# A helical minibinder against a STAS domain protein

The target is a STAS domain-containing protein from Pseudomonadota: MVYGFLNAFWRHSRQFRTPPGVRSSMATPPIQSVALPRIVDLDALDALREALLDALHAGPVEISAAAVERMSTNGLFMLLSAAETARRAGSELSIVKTSDAVRAAIARLGLAEAFAPLSRDR

The starting design is an 84-residue minibinder: SEERRRLLKALEKLDELAENGKLTKETVEDFAEELSPKDRKFIRSVAEKMIKGLEEGKTPQEVVKSVYEEFPGELPALFLEPPQ

Predicted structure:
Amino acid sequence: MVYGFLNAFWRHSRQFRTPPGVRSSMATPPIQSVALPRIVDLDALDALREALLDALHAGPVEISAAAVERMSTNGLFMLLSAAETARRAGSELSIVKTSDAVRAAIARLGLAEAFAPLSRDR
Amino acid sequence: SEERRRLLKALEKLDELAENGKLTKETVEDFAEELSPKDRKFIRSVAEKMIKGLEEGKTPQEVVKSVYEEFPGELPALFLEPPQ
Repeated sequence: MVYGFLNAFWRHSRQFRTPPGVRSSMATPPIQSVALPRIVDLDALDALREALLDALHAGPVEISAAAVERMSTNGLFMLLSAAETARRAGSELSIVKTSDAVRAAIARLGLAEAFAPLSRDR
Repeated sequence: SEERRRLLKALEKLDELAENGKLTKETVEDFAEELSPKDRKFIRSVAEKMIKGLEEGKTPQEVVKSVYEEFPGELPALFLEPPQ
């Protein structure tokens, strides 16, 4: 992520002040939204993995877990893995909403400290 | 993707066995043979650590957390691959 002085310059020219085509590589990528399915089990993980990878490639990622009724251990590790991938790329990943099921699964596995930096729904 | 699915299934089985008090070297081998040699080695390493932690009196939550802490660099590759 290259945001230093170029980010300040980008903010001033984000509309129609930016010369066409010259500043496109410096544009802030749009935030990518990923909604978790109601059941995050083994059958859901391939589709979730593809959605997370596509979003991570396209820009910062916001995850909504509000719909989740069941969350597997592998689902939680996949979310942590996506967060680590974002960190290594200098990008952002956050969980903007959760459900009782997700919170219970995090607590059952003792992962509250690992997930705390990802929460934005406070 | 099929290999990853088998590996993820094996990890879920480890968690199930630990939670039910049935995680042993024998029960791990019952399902690990479906995995590639590399993935079998990884699963055995994870299982060995979990079994040791349970024998030391740790809870299933504590052993899962220690696995996460021991393999932080390998988890992104395990669960995600960059798009080609």

The site is largely helical. Its hydrophobic residues include L53, F77, M78 and L109, accompanied by polar T73 and N74 and charged D43, R49, R108 and E113. The binder meets it with three helices. Helix 1 runs from target L42 to R108, helix 4 covers target F77 and L109, and helix 5 sets binder F79 and L80 against the surface around target M78 and S81.

All structures and binding outcomes here are computational predictions, and none comes from an assay. Substitutions always refer to the binder. Each trial is compared with the reference, the best design up to that point.

## Helix 5 and the surface around target S81

In trial 1, E12P+L80F is predicted to impair binding. In the reference, binder E12 rests against target N74, and binder L80 against target L53, S81 and A82. The variant cannot be placed reliably, so its contacts are unknown. Proline may distort helix 1, or the phenyl ring may fit poorly where leucine sat.

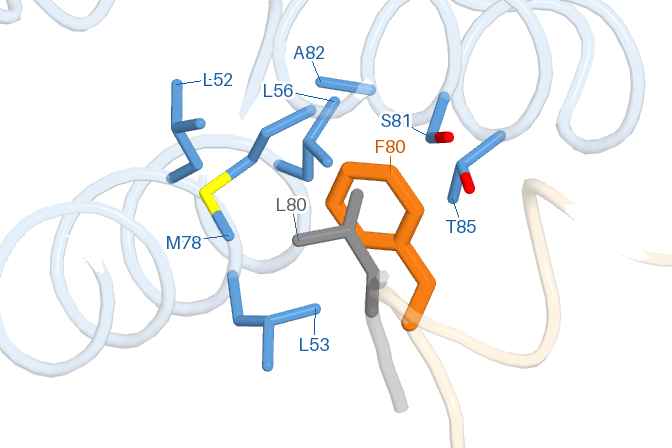
L80F, overlaid on the reference pose, with the old side chain gray, the new one orange and target residues, including L53, S81 and A82, blue. Here and below, any dashes link polar atoms that lie close in one sampled model; the description keeps to bonds found in a majority of the models.

Trial 2 makes Q61L+Y68Q+L80P, and predicted affinity falls. Binder Q61 donates a hydrogen bond to the backbone of target R108, which leucine cannot do. Binder Y68 lays its ring against target F77 and L80, while proline at binder position 80 could disturb helix 5. No dependable pose emerges to separate these possible costs.

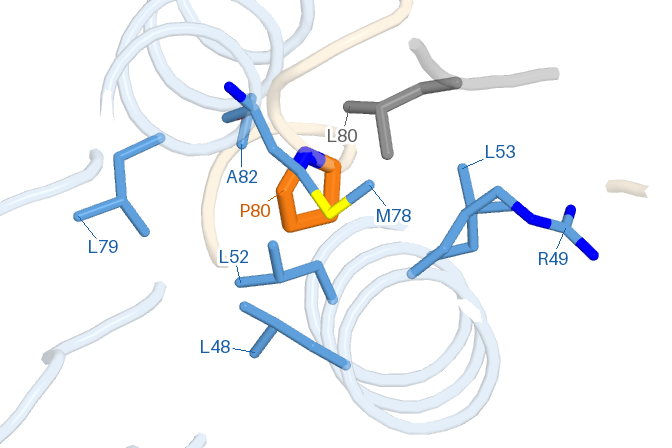
L80P, overlaid on the reference pose, near target L52, L53, M78 and A82.

With K65N+L80Y, trial 3, predicted binding is weaker. Asparagine lacks the charge for the salt bridge from binder K65 to target E113, and tyrosine brings bulk and a hydroxyl to the leucine site. Either could matter, as the binding mode is uncertain. The starting design remains the reference.

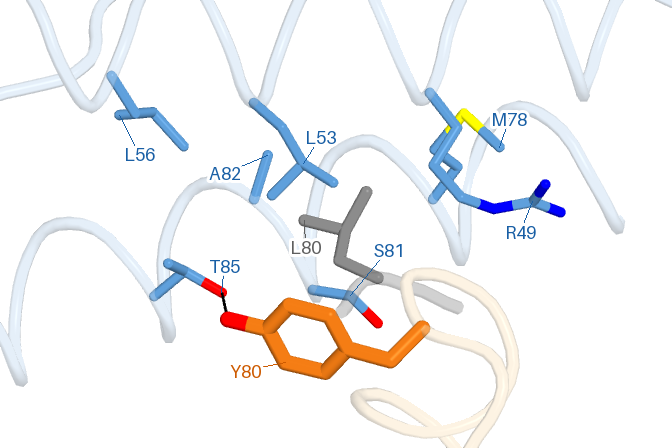
L80Y near target L53, M78, S81 and T85.

## Helix 1 and target R49, T73 and N74

Trial 4, L8Q+L11F+D15V, is predicted to improve binding. Binder D15 gives up a hydrogen bond to target T73 and a salt bridge to R108, and the valine nestles against target T73 and N74. Binder Q8 leaves target N74 and only grazes R49, while binder F11 finds no consistent partner. The pose shifts, pairing binder K9 with target D46 and bringing binder E12 against target L45. The gain may lie in this reseating, though no single substitution can be credited. All three enter the reference.

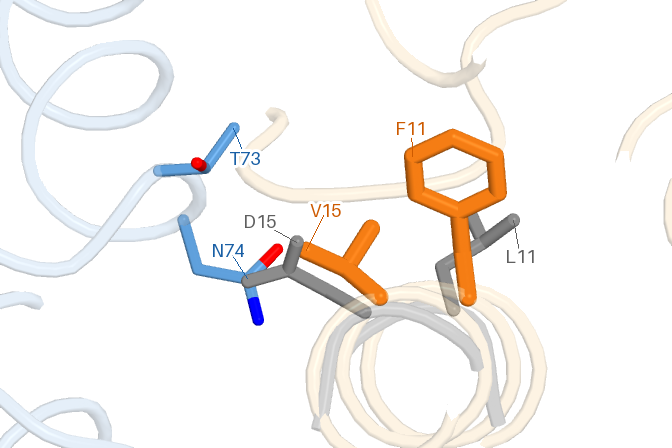
D15V and L11F near target T73 and N74, with the old binder overlaid on the new pose.

For Q8E+L80N+P82A in trial 5, predicted binding is reduced. Binder E8 forms a salt bridge with target R49 but also approaches the like charge of target D46. Binder N80 keeps none of leucine's contacts with target R49, L53, S81 and A82, and binder position 82 has no lasting contact before or after. The binder adopts a different pose, plausibly because it has lost a hydrophobic anchor.

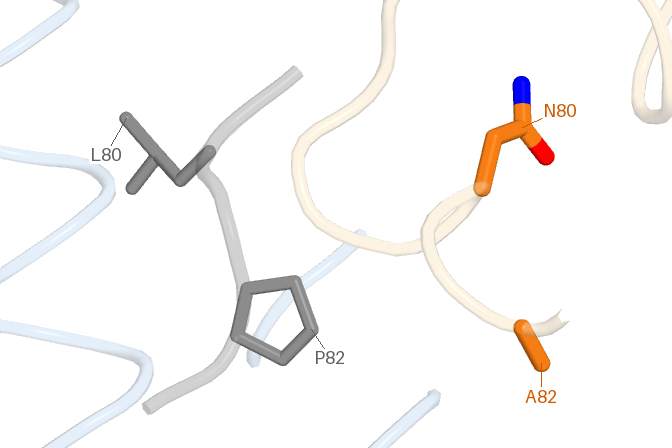
L80N and P82A, with the old binder overlaid on the new pose and no target residue near enough to draw.

## Helix 4 and the flanking helices

Trial 6 introduces K65F+E74L, and predicted affinity falls sharply. In this reference, binder K65 hydrogen-bonds to the backbone of target L109 and G110, a role that a phenyl ring cannot fill. Binder E74 has no steady partner on the target, so any effect there may be indirect. The variant's position is unresolved.

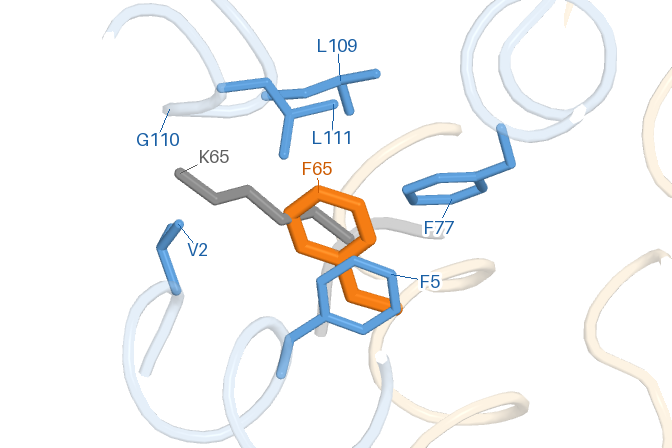
K65F near target F77, L109, G110 and L111.

E19K+Y68E+L78W, trial 7, is predicted to be strongly deleterious. Binder E19 hydrogen-bonds to target T73, binder Y68 leans on target F77, and binder L78 makes no regular contact. The variant has no trustworthy pose. Likely liabilities are a lysine near target R108 and a carboxylate beside hydrophobic target F77.

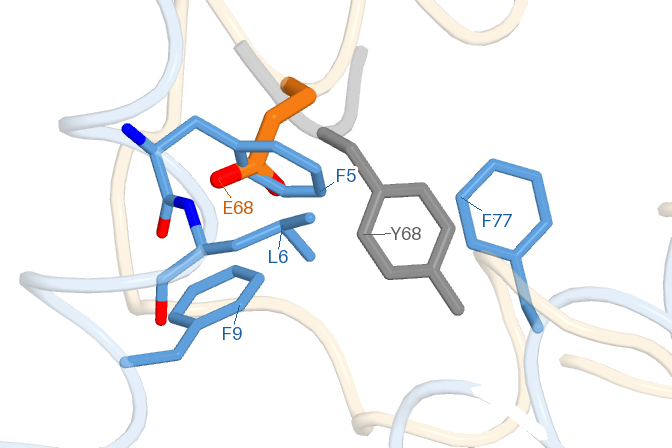
Y68E, overlaid on the reference pose, near target F5, L6, F9 and F77.

In trial 8, E12T+L80H makes predicted binding much weaker. Binder E12 now touches target L45 and N74 and forms a salt bridge with R49, despite the nearby negative charge of target D46. Threonine is shorter and uncharged, and histidine is more polar than binder L80. Both helices may lose their grip, although the model offers no reliable arrangement to inspect.

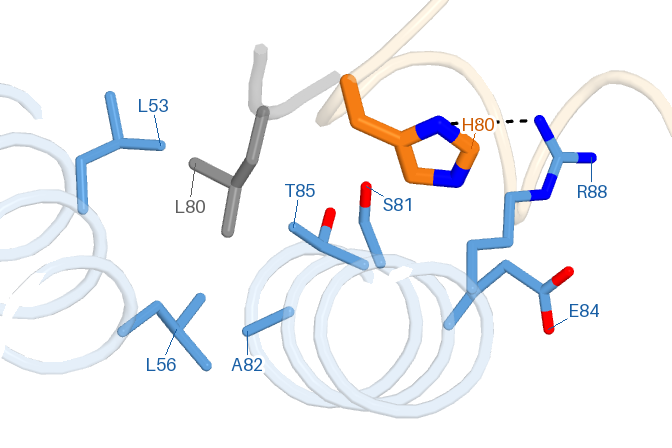
L80H near target L53, S81, A82 and T85.

Trial 9, Q8N+L75M+L80Y, is predicted to impair binding. Binder N8 lies more firmly against target R49 than glutamine does, and binder M75 gains glancing contacts with target F77 and S81. Binder Y80, however, leaves the leucine site and only brushes target T85. The pose shifts, and binder K65 loses its hydrogen bond to target L109. The small gains apparently do not repay these losses.

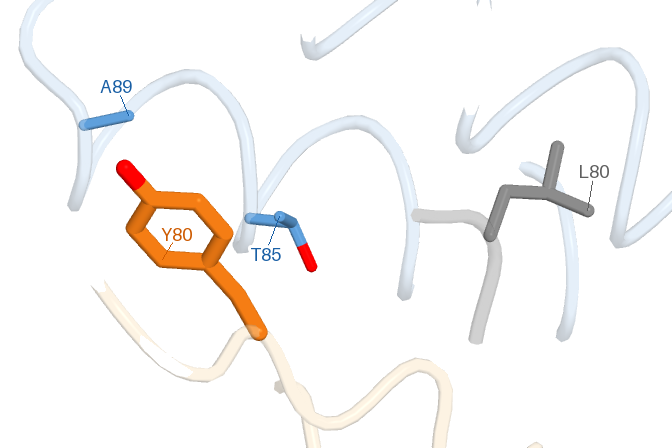
L80Y near target T85 and A89, with the old binder overlaid on the new pose.

With R5L+Y68F+F71I in trial 10, predicted affinity falls. Binder L5 meets target L42 and removes the charge repulsion between the arginine and target R49. Binder F68 moves from target F77 to target L80 and A114, while binder position 71 still has no stable contact. The pose is different, and these apparently reasonable contacts do not explain the decline.

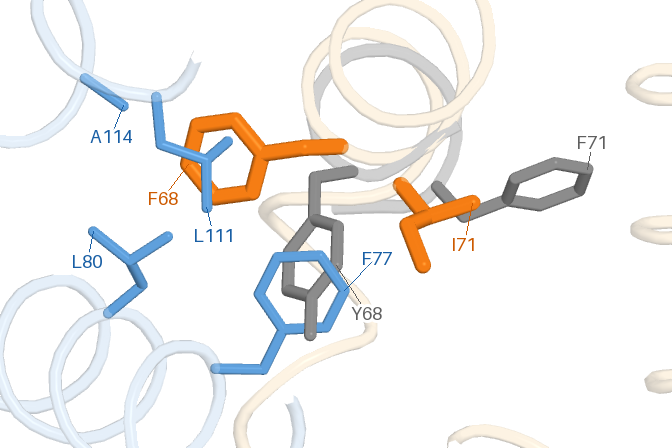
Y68F and F71I near target F77, L80, L111 and A114, with the old binder overlaid on the new pose.

Trial 11 pairs E12D+K65Y, and predicted binding is reduced. Aspartate keeps the charge of binder E12 but shortens its reach toward target R49 and N74. Tyrosine removes the amine that binder K65 offers to the backbone of target L109 and G110. Either loss could contribute, but the variant cannot be positioned with confidence.

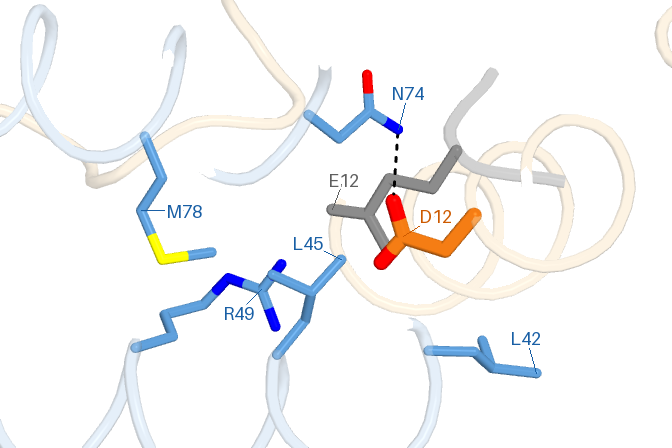
E12D near target L45, R49 and N74.

## Helix 1 from target L42 to L109

In trial 12, E16D+L78I is predicted to be beneficial. Binder D16 touches target L42 just as the glutamate does, and binder I78 makes only marginal contact with target F9. The pose shifts, and binder K65 loses its hydrogen bond to target L109. These contacts offer no clear reason for the gain. Both substitutions are carried forward.

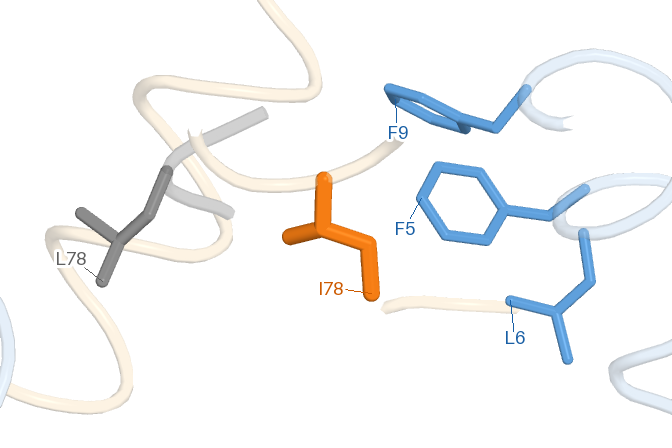
L78I near target F5, L6 and F9, with the old binder overlaid on the new pose.

Trial 13 tests E19I alone, and predicted binding is stronger. Binder E19 hydrogen-bonds to the side chain and backbone of target T73, whereas isoleucine settles against target R108 and L109. Leucine and the aliphatic stem of arginine probably suit this nonpolar partner. Helix 1 shifts along with the rest of the binder: R5 gains salt bridges to target D43 and D46, while binder K9 and E12 lose theirs to target D46 and R49. This variant becomes the reference.

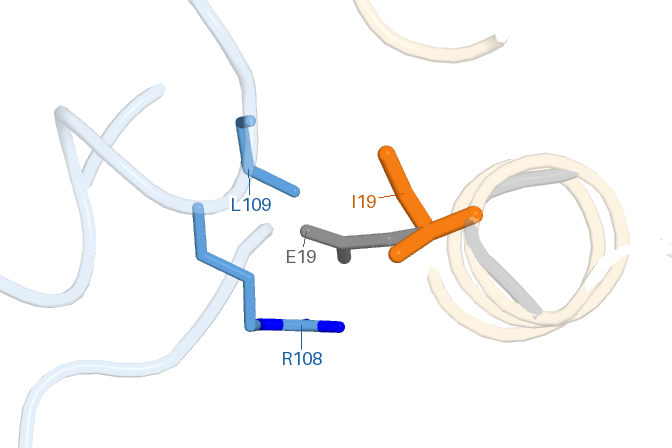
E19I near target R108 and L109, with the old binder overlaid on the new pose.

Under F11E alone, trial 14, predicted affinity drops steeply. Binder F11 has by now come to lie against target F77, but glutamate merely skims target N74. As the pose shifts, binder V15 loses target L109, binder Y68 loses target L80, and the salt bridge from binder K65 to target E113 breaks. The aromatic contact seems to help hold helices 1 and 4 in place on the target.

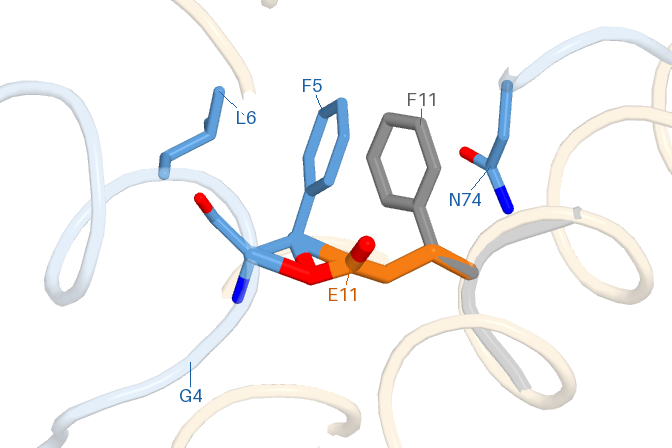
F11E near target F5, L6 and N74, with the old binder overlaid on the new pose.

Trial 15, R5M+F11E+P72G, is predicted to impair binding severely. Binder M5 touches target D43 but cannot keep arginine's salt bridges to D43 and D46. Binder G72 gives up faint contacts with target E84 and R88, and binder position 11 again loses target F77. Binder E12 gains a hydrogen bond to target T73 in the shifted pose, without evident rescue. Since F11E is so costly by itself, the other two substitutions cannot be judged.

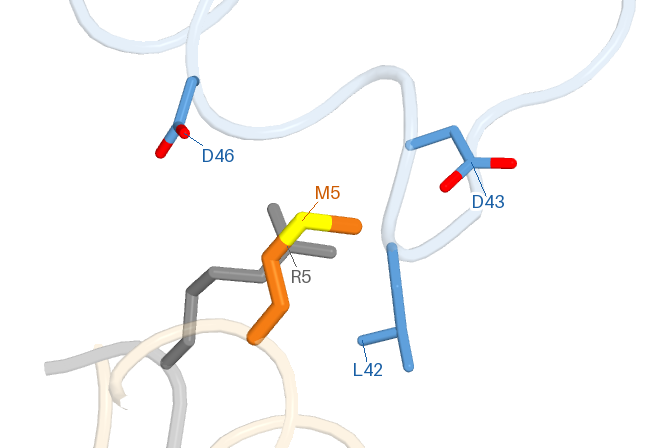
R5M near target L42, D43 and D46.

## Helix 5 and target L52, L53 and R88

For Q8N+E12L+L80F in trial 16, predicted binding is far weaker. Binder F80 extends beyond target S81 and A82 to R49, L52, L53, M78 and T85. On helix 1, however, binder N8 loses the backbone hydrogen bond to target N74, and binder L12 retains only a backbone one. Salt bridges from binder R5 to target D46 and binder D16 to target R108 also disappear. Broader contact at position 80 appears unable to offset this loosening.

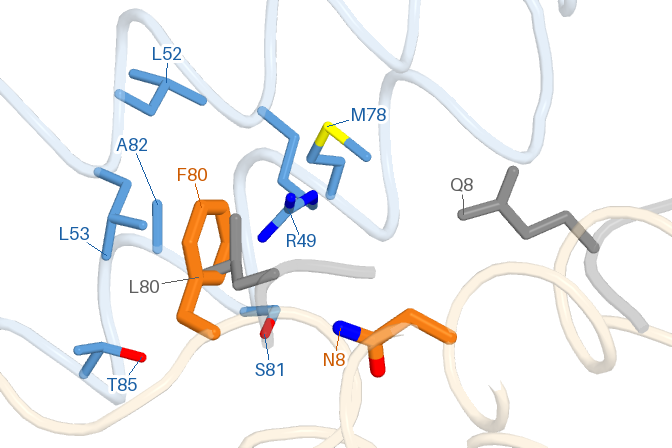
L80F and Q8N near target R49, L52, L53 and S81.

Trial 17 makes G73S+L80M, and predicted affinity rises. Binder G73 scarcely meets target R88, whereas serine hydrogen-bonds to it. Binder M80 keeps target S81 and A82 and also reaches L52 and L53, presumably helped by its flexible, unbranched chain. Binder E12 exchanges a hydrogen bond with target N74 for one with target S72. Either substitution could supply the gain, and both are retained.

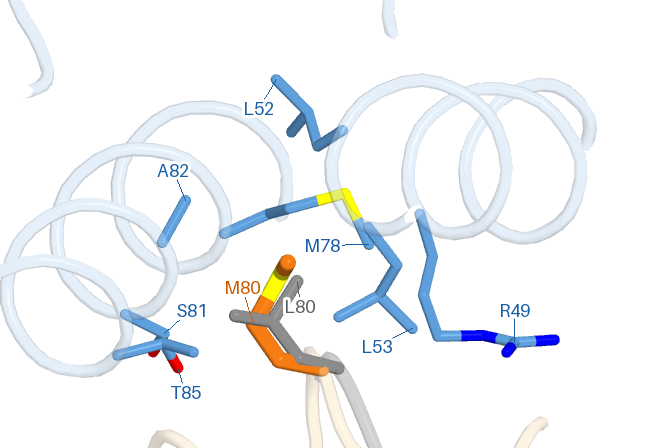
L80M near target L52, L53, S81 and A82.

## The assembled interface

The best design overall is that of trial 17, carrying L8Q+L11F+D15V+E16D+E19I+G73S+L78I+L80M. Its interface is modelled with confidence, and its predicted binding is much stronger than at the start.

Its sequence is: SEERRRLQKAFEKLVDLAINGKLTKETVEDFAEELSPKDRKFIRSVAEKMIKGLEEGKTPQEVVKSVYEEFPSELPAIFMEPPQ

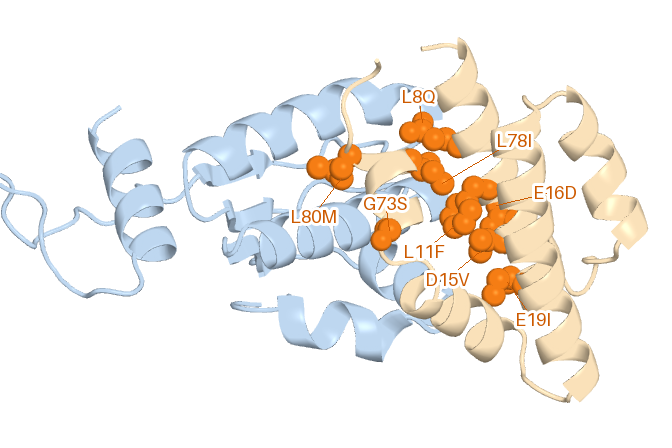
The final complex, with the target pale blue, the binder pale orange and side chains that differ from the start as orange spheres.

## What the target asks of a binder

The predictions favor hydrophobic cover for target F77 and L109, supplied by binder F11, V15, I19, V64 and F79, with binder Y68 alongside on target L80 and A114. The clearest evidence comes from single substitutions: phenylalanine is preferred to glutamate at position 11, and isoleucine to glutamate at 19. At binder position 80, they favor leucine or methionine against target L53, S81 and A82. Aromatic, polar and proline replacements there all belong to variants with weaker predicted binding, though always alongside other substitutions.

Around this core, the favored design matches polar groups to specific partners. Binder R5 pairs with target D43, binder D16 with target R108, and binder K65 with target E113. Binder E12 hydrogen-bonds along target S72 to N74, binder Q61 to the backbone of target R108, and binder S73 to target R88. Every variant replacing binder E12, K65 or Y68 is predicted to bind more weakly, again never with the substitution isolated. The predictions thus argue against placing a carboxylate beside target F77 and, more tentatively, against proline in the contacting helices or trading these polar links for extra hydrophobic bulk.